# Reading an Antibody Interface on an Actinomycete Dihydroorotate Dehydrogenase

## The starting design and how it sits

Our target is dihydroorotate dehydrogenase from Actinomycetes, an enzyme of pyrimidine synthesis; the chain shown may be only one domain of it. Structures and outcomes alike are computed, not measured: a structure prediction model's own view of the interface stands in for any experiment.

Target sequence: MDGVELEYQRLYLPPGTDRRAAVQILTMHAEFGHWELERLRLFPDGSRRVVLRRRRRPGGLPGYLPT

The binder is an antibody Fv, a heavy-chain and a light-chain variable domain, each numbered sequentially from its first residue.

Starting design: VH: QVQLQQSGAELVKPGASVKLSCKASGYSNNYYVIQWVKQRPGQGLEWIGEIFMFTDIINYNQKFKGKATLTVDTSSSTAYMQLSSLTSEDSAVYYCANFTSNAAYWGQGTTLTVSS VL: DVVMTQTPLSLPVSLGDQASISCRSSQSLLDSDGNNKLHWYLQKPGQSPKLLIYKASNRASGVPDRFSGSGSGTDFTLKISRVEAEDLGVYFCSQYQHLPMTFGGGTKLEIK

The two are predicted to dock like this:
Amino acid sequence: MDGVELEYQRLYLPPGTDRRAAVQILTMHAEFGHWELERLRLFPDGSRRVVLRRRRRPGGLPGYLPT
Amino acid sequence: QVQLQQSGAELVKPGASVKLSCKASGYSNNYYVIQWVKQRPGQGLEWIGEIFMFTDIINYNQKFKGKATLTVDTSSSTAYMQLSSLTSEDSAVYYCANFTSNAAYWGQGTTLTVSS
Amino acid sequence: DVVMTQTPLSLPVSLGDQASISCRSSQSLLDSDGNNKLHWYLQKPGQSPKLLIYKASNRASGVPDRFSGSGSGTDFTLKISRVEAEDLGVYFCSQYQHLPMTFGGGTKLEIK
């Protein structure tokens, strides 16, 4: 955070995405995209709103996370 | 049985564009990444970029930004790579692949020849 | 970009010989879980690459136990205890700890 440029990606995982599928999706993004989990909110309908972060790569777009 | 089937060889003129395809089969879901790799004769392999099938997130090698455009059609489980403004330097075999933490699945490769 | 340097470029052998191939990265390939994000592949003429070793030291499914990988951080080695005719081809390492993913230049294993 201090002196490190970060970029963010938001994801929506629909209600049909169970826990195992969510883990698989997040793991794949971490392993090959270098995306780390910043925040995950599970809603009563079973959907998830996810924010991923990583160190900004050269030529990448700047990311702004309001919260 | 996971398989990646790539489109056939292409012979194109300089300055044209081409769109290569990579159809995935044998996956039980769409939670995977398709990666694209260039191999020129007598040269090593170069990673072009990757696209996540479920989320459509794309990561490019900076060297190929502007040259390659990756897309997916999740309903047909097909990934595409468009190469633009072709030159002789783009003549190569192009692979699509799915790399996992303990396996790697490669398409058969598509030979692109850019000839005047 | 992380530079992957392989040695030797060409490795002539007799069948039954032991072969050893080195791969060195310009940056550490260790992740926070202690895994080395380095794979070894064999590519035979006219074929797609095939995975031999994943995460530096683990044999992929169906790979004979004469293949072994070792090393950590920046220095990695692939060994073949007894070379067979089916082992001939070009071997290369790849790293995916850093973007962009990069590959070694390859080592051609051939009969002398």

How does it sit? In the model, it covers a target helix ending near Phe32, and the neighboring strand around Leu11 and Leu13. Heavy-chain Tyr31 lies against Ala21, Gln24 and Ile25. Heavy-chain Phe54 fills the greasy patch of Leu13, Pro14 and Ile25, while Thr55 hydrogen-bonds to His29. Heavy-chain Val33, Glu50, Phe52 and Phe99 gather around Phe32. From the other side, light-chain Tyr96 meets Glu31 and Phe32, and light-chain Gln97 and Leu99 reach His34.

## The heavy-chain second loop, over the strand and His29

True or false: with heavy-chain F54W / light-chain K37L, the binder no longer binds the target as well as the template? True; it is predicted to bind far less well. Phe54 had packed on Leu13, Pro14 and Ile25, and Lys37 had only brushed Glu31. The model settles on no reliable pose for the candidate. Trp's extra bulk may be too much for the patch, but the pair cannot be separated.

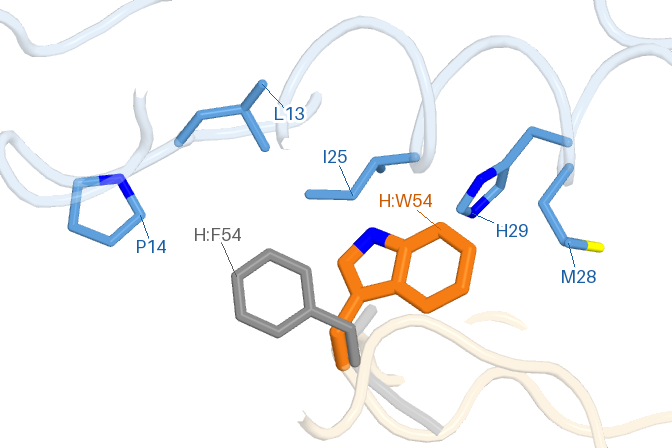
Heavy-chain F54W, old side chain gray and new one orange, laid onto the earlier pose beside target Leu13, Pro14, Ile25, Met28 and His29 in blue. Each close-up shows one of several predicted models, with close polar atoms joined by dashes; the text counts only contacts that most of the models share.

Is the interaction with the target likely to be reinforced by heavy-chain F52Y / F54D? No, it is likely undermined, and badly. Phe52 had covered Met28, His29 and Phe32, next to Phe54 on its own patch. Neither replacement has a trustworthy placement. Asp54 would put a charge among greasy side chains, a plausible cause, though F52Y may share the blame.

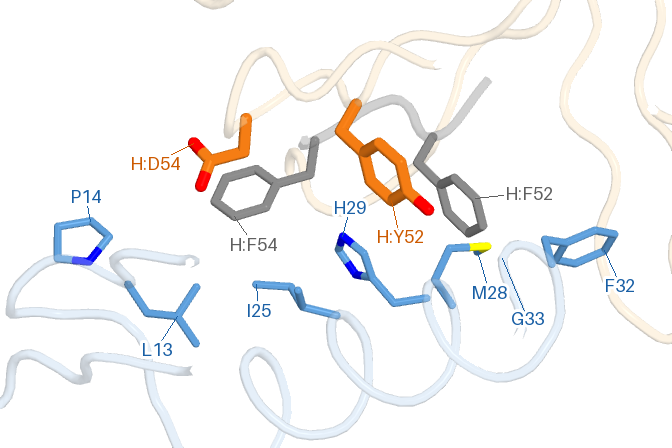
Heavy-chain F52Y / F54D near target Leu13, Pro14, Ile25, Met28, His29, Phe32 and Gly33.

Could you kindly advise me whether heavy-chain F54W / T55V weakens or strengthens the grip of this binder on the target? It weakens it, by a wide margin in the prediction. Thr55 had touched Leu11 and His29 and hydrogen-bonded to His29. Val has no hydroxyl to keep that bond, which may matter, but Trp54 is present too and the pose is again unreliable.

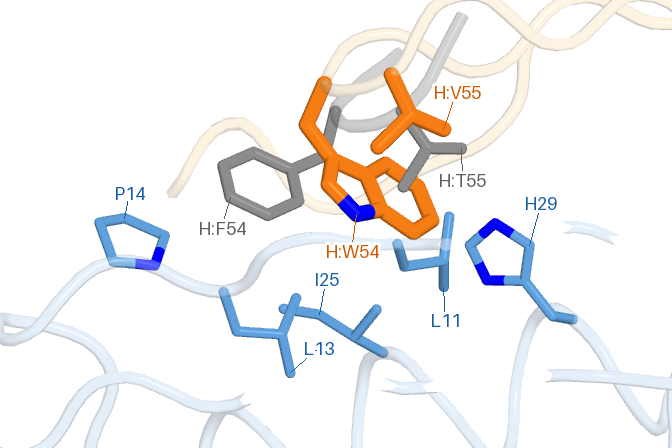
Heavy-chain F54W / T55V, laid onto the earlier pose, with target Leu11, Leu13, Pro14, Ile25 and His29.

How would binding to the target shift if the binder took on heavy-chain T55S alone? It would probably strengthen. Ser55 keeps the hydrogen bond to His29 but drops Thr's packing; nearby, Phe54 now reaches Leu11, while Val33 lets go of Phe32. Perhaps the smaller side chain keeps the useful hydroxyl and eases its neighbor's fit. Ser55 enters the template.

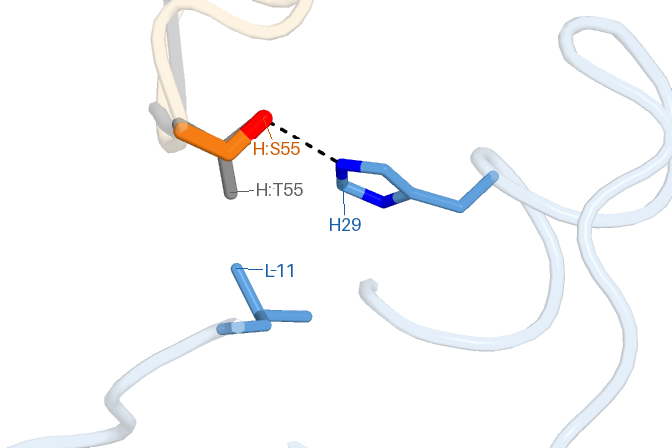
Heavy-chain T55S beside target Leu11 and His29.

## The light-chain third loop and the heavy-chain first loop

True or false: with light-chain Y96E / H98Y, the binder no longer binds the target as well as the template? True; the predicted loss is large. Tyr96 had hydrogen-bonded to Glu31, packed on Glu31 and Phe32, and used its backbone to hold His34; His98 merely grazed His34. No dependable pose remains. Glu96 would face Glu31 with like charge, a likely source of repulsion.

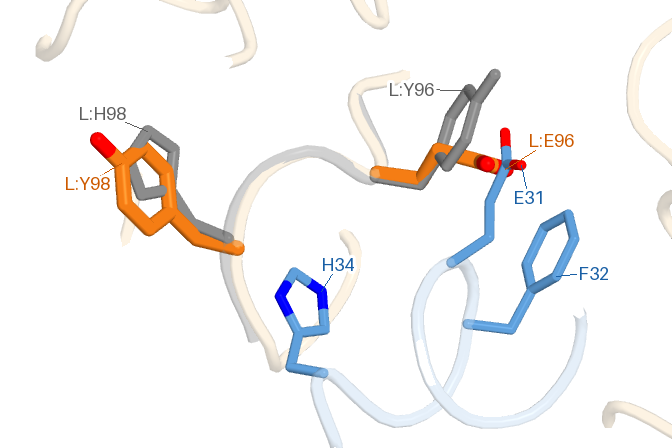
Light-chain Y96E / H98Y, laid onto the earlier pose, with target Glu31, Phe32 and His34.

Is the interaction with the target likely to be reinforced by heavy-chain S55G / T100I with light-chain L99G? No, likely undermined, and clearly so. Ser55 had bonded to His29, light-chain Leu99 had packed on His34, and Thr100 had little contact with Phe32. The candidate's pose is not reliable. Gly has no side chain to supply either of the first two contacts, which may explain part of the loss.

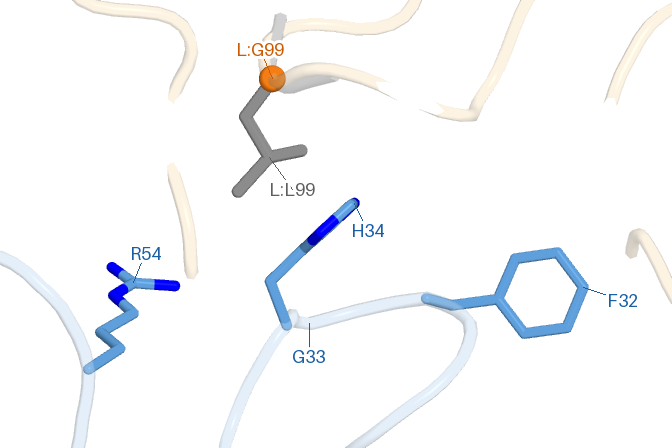
Light-chain L99G, laid onto the earlier pose, with target Phe32, Gly33, His34 and Arg54.

Could you kindly advise me whether heavy-chain Y31F / S101D weakens or strengthens the grip? It weakens it greatly, by the model's account. Tyr31 had packed on Ala21, Gln24 and Ile25; Ser101 sat lightly against Glu31 and Phe32. The new contacts cannot be read with confidence. Asp101 would bring a negative charge toward Glu31, a reasonable suspect, though Y31F is not cleared.

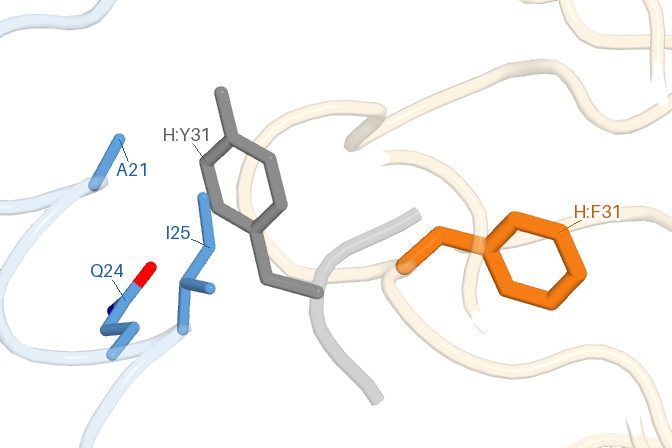
Heavy-chain Y31F with target Ala21, Gln24 and Ile25.

How would binding shift if the binder took on heavy-chain Y31H / light-chain Y96W? It would likely weaken, and severely. Both mutations fall on residues that had been working: Tyr31 on the helix at Ala21, Gln24 and Ile25, and Tyr96 at Glu31, Phe32 and His34. With no firm pose and two changes at once, the contacts cannot say which one hurts.

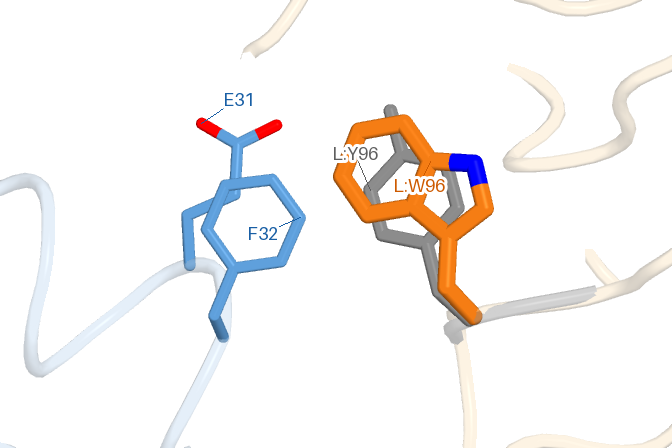
Light-chain Y96W, laid onto the earlier pose, with target Glu31 and Phe32.

## The loop edges and Phe32

True or false: with heavy-chain I58T / light-chain D31S / D33N, the binder no longer binds the target as well as the template? False; it is predicted to bind better. Yet none of these positions touches the target steadily, before or after, and Tyr96 even loses its backbone hydrogen bond to His34. The contacts do not explain the gain. All three mutations join the template.

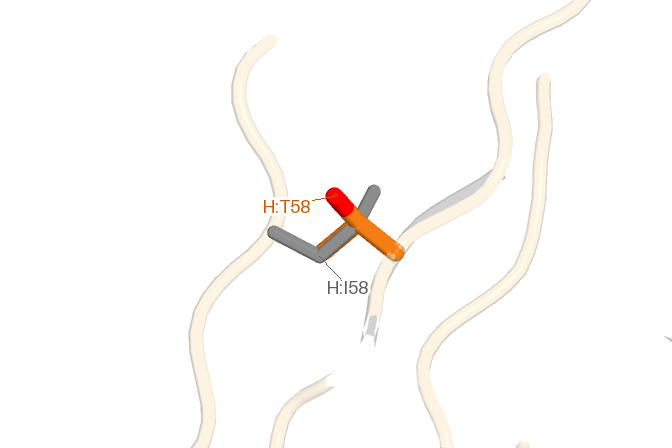
Heavy-chain I58T, with no target residue close enough to be drawn.

Is the interaction with the target likely to be reinforced by heavy-chain F99Y / light-chain Y96W? Yes, likely reinforced. Tyr99 packs on Phe32 just as Phe99 did. Trp96 also keeps Phe32 but gives up its packing on Glu31. The listed contacts therefore give no clear reason, and the credit belongs to the pair. Both are carried forward.

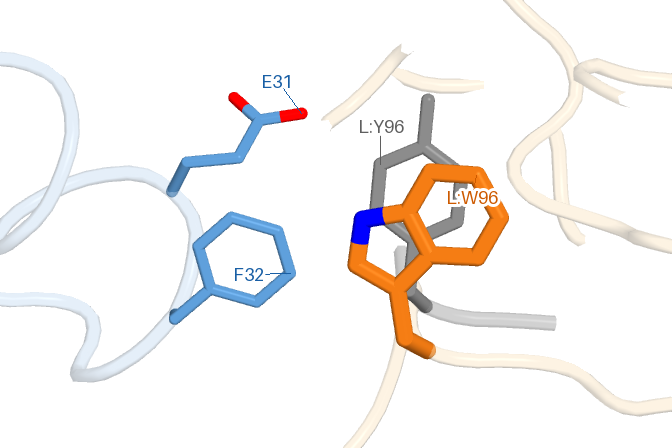
Light-chain Y96W with target Glu31 and Phe32.

## From Leu13 across the helix to Glu31

Could you kindly advise me whether heavy-chain F54I / light-chain L99R weakens or strengthens the grip? It weakens it, with a large predicted drop. Ile54 holds Ile25 but loses Leu13, perhaps because it is smaller than Phe. Arg99 gains a hydrogen bond to the backbone of Phe32 and packs on Pro62. Elsewhere, heavy-chain Glu50 leaves Phe32 and light-chain Lys37 loses its salt bridge with Glu31.

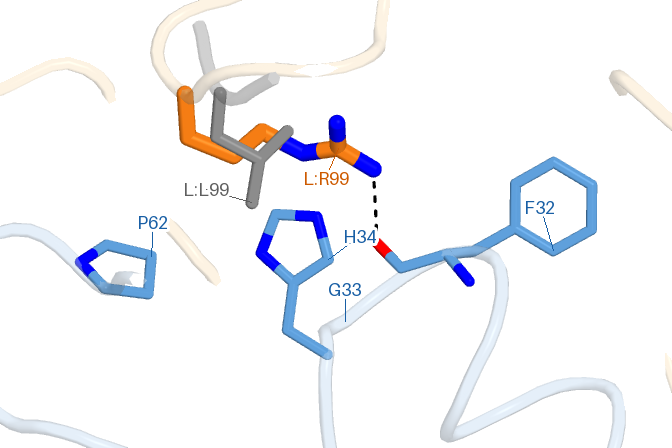
Light-chain L99R with target Phe32, Gly33, His34 and Pro62.

How would binding shift if the binder took on heavy-chain Y31F / light-chain K37Y? It would likely weaken. Phe31 packs on the same Ala21, Gln24 and Ile25 as Tyr31. Tyr37 hydrogen-bonds to Glu31 and packs on it, but the salt bridge made by Lys37 is gone; losing that positive charge beside an acid may cost something. New contacts to Glu31 from heavy-chain Ser101 and light-chain Lys55 do not rescue the prediction.

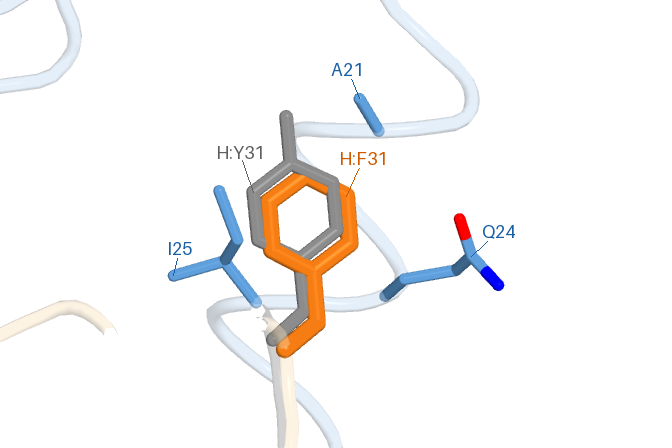
Heavy-chain Y31F with target Ala21, Gln24 and Ile25.

True or false: with heavy-chain F54W / light-chain M101Y, the binder no longer binds the target as well as the template? True; it is expected to bind far less well. Phe54 had covered Leu13 and Ile25, and Met101 had packed on Phe32. The model is unsure where either new aromatic goes. Both are bulkier than what they replace, so crowding is possible, but not shown.

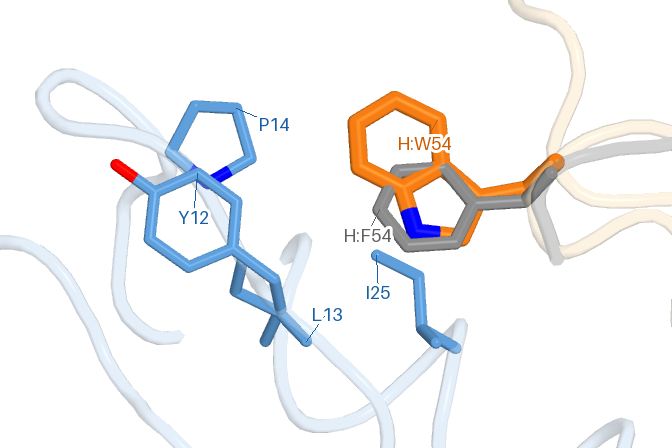
Heavy-chain F54W with target Tyr12, Leu13, Pro14 and Ile25.

## Around Glu31, Phe32 and His34

Is the interaction with the target likely to be reinforced by heavy-chain M53P / light-chain W96Y? Yes, likely reinforced. Tyr96 hydrogen-bonds to Glu31, packs on Glu31 and Phe32, and regains the backbone bond to His34. Pro53, like Met53, has no steady contact. Tyr's hydroxyl suits an acidic neighbor, which may help. Heavy-chain Ser101 also bonds to Glu31, though Lys37 loses its salt bridge. Both mutations enter the template, without a way to divide the credit.

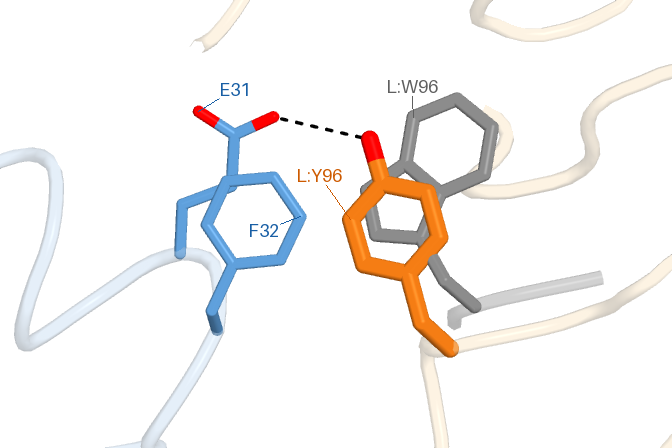
Light-chain W96Y with target Glu31 and Phe32.

Could you kindly advise me whether heavy-chain Y99F / light-chain Y96W / H98Q weakens or strengthens the grip? It weakens it, and the predicted fall is large. Phe99 now only skims Phe32, and Trp96 keeps its packing but loses both hydrogen bonds. Gln98 stays as marginal to His34 as His98 was. Lys37 recovers its salt bridge, but heavy-chain Glu50 leaves Phe32. Lost polar contacts may contribute; the three mutations remain entangled.

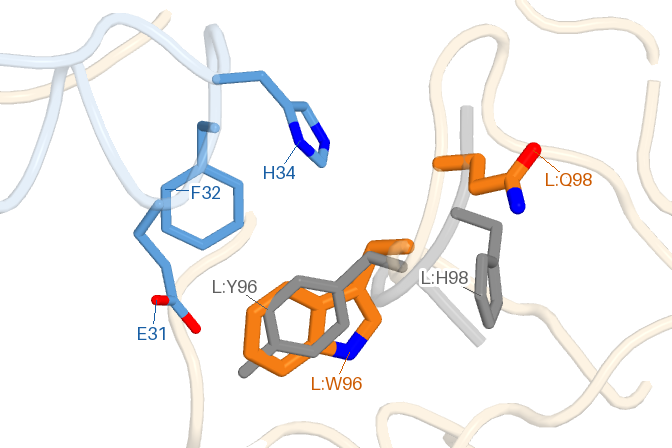
Light-chain Y96W / H98Q with target Glu31, Phe32 and His34.

How would binding shift if the binder took on heavy-chain I34M / light-chain H98Q? It would probably not shift. Met34, like Ile34, has no steady contact, and position 98 still lies at the margin of His34. Some contacts do vanish, including heavy-chain Phe52 on Met28 and light-chain Leu99 on Arg57, yet the prediction is about level. The template stays as it was.

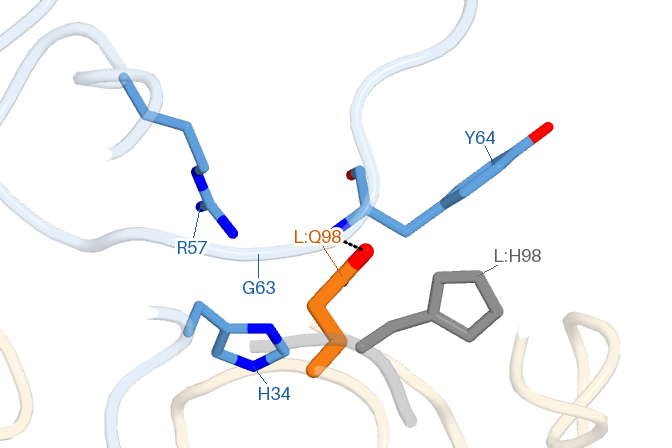
Light-chain H98Q with target His34, Arg57, Gly63 and Tyr64.

## The finished complex

The best design is therefore the template that gained M53P / W96Y. Against the start it carries heavy-chain M53P / T55S / I58T / F99Y and light-chain D31S / D33N, with light-chain position 96 back to Tyr. Its predicted binding is far better than the start's.

Final design: VH: QVQLQQSGAELVKPGASVKLSCKASGYSNNYYVIQWVKQRPGQGLEWIGEIFPFSDITNYNQKFKGKATLTVDTSSSTAYMQLSSLTSEDSAVYYCANYTSNAAYWGQGTTLTVSS VL: DVVMTQTPLSLPVSLGDQASISCRSSQSLLSSNGNNKLHWYLQKPGQSPKLLIYKASNRASGVPDRFSGSGSGTDFTLKISRVEAEDLGVYFCSQYQHLPMTFGGGTKLEIK

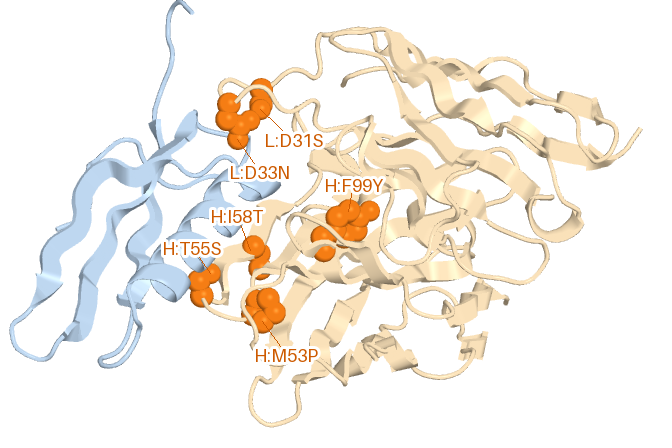
The whole final complex, target pale blue and binder pale orange, with side chains that differ from the start as orange spheres.

## What this target wants from a binder

What do the predictions favor? On the strand side, a Phe at heavy-chain 54, against Leu11, Leu13 and Ile25: Trp, Asp and Ile all appear in weaker candidates, though always with company. Next to it, a small hydroxyl at heavy-chain 55 for His29. Ser over Thr is the one change tested alone; Val and Gly, which lack the hydroxyl, appear only in losing combinations.

On the helix, keep Tyr at heavy-chain 31; Phe and His both come with losses, never alone. Around Phe32, favor aromatics, with Tyr at heavy-chain 99. At light-chain 96, Tyr looks the best choice, but Trp has mixed results, so the partners matter.

Glu31 calls for hydrogen-bonding or positive side chains, such as light-chain Tyr96, Lys37 and Lys55. Adding acids near it is best avoided. Keep Leu at light-chain 99, where Gly and Arg both accompany losses. Finally, residues without contact can still matter: the gain with I58T / D31S / D33N is real in the prediction, but unexplained.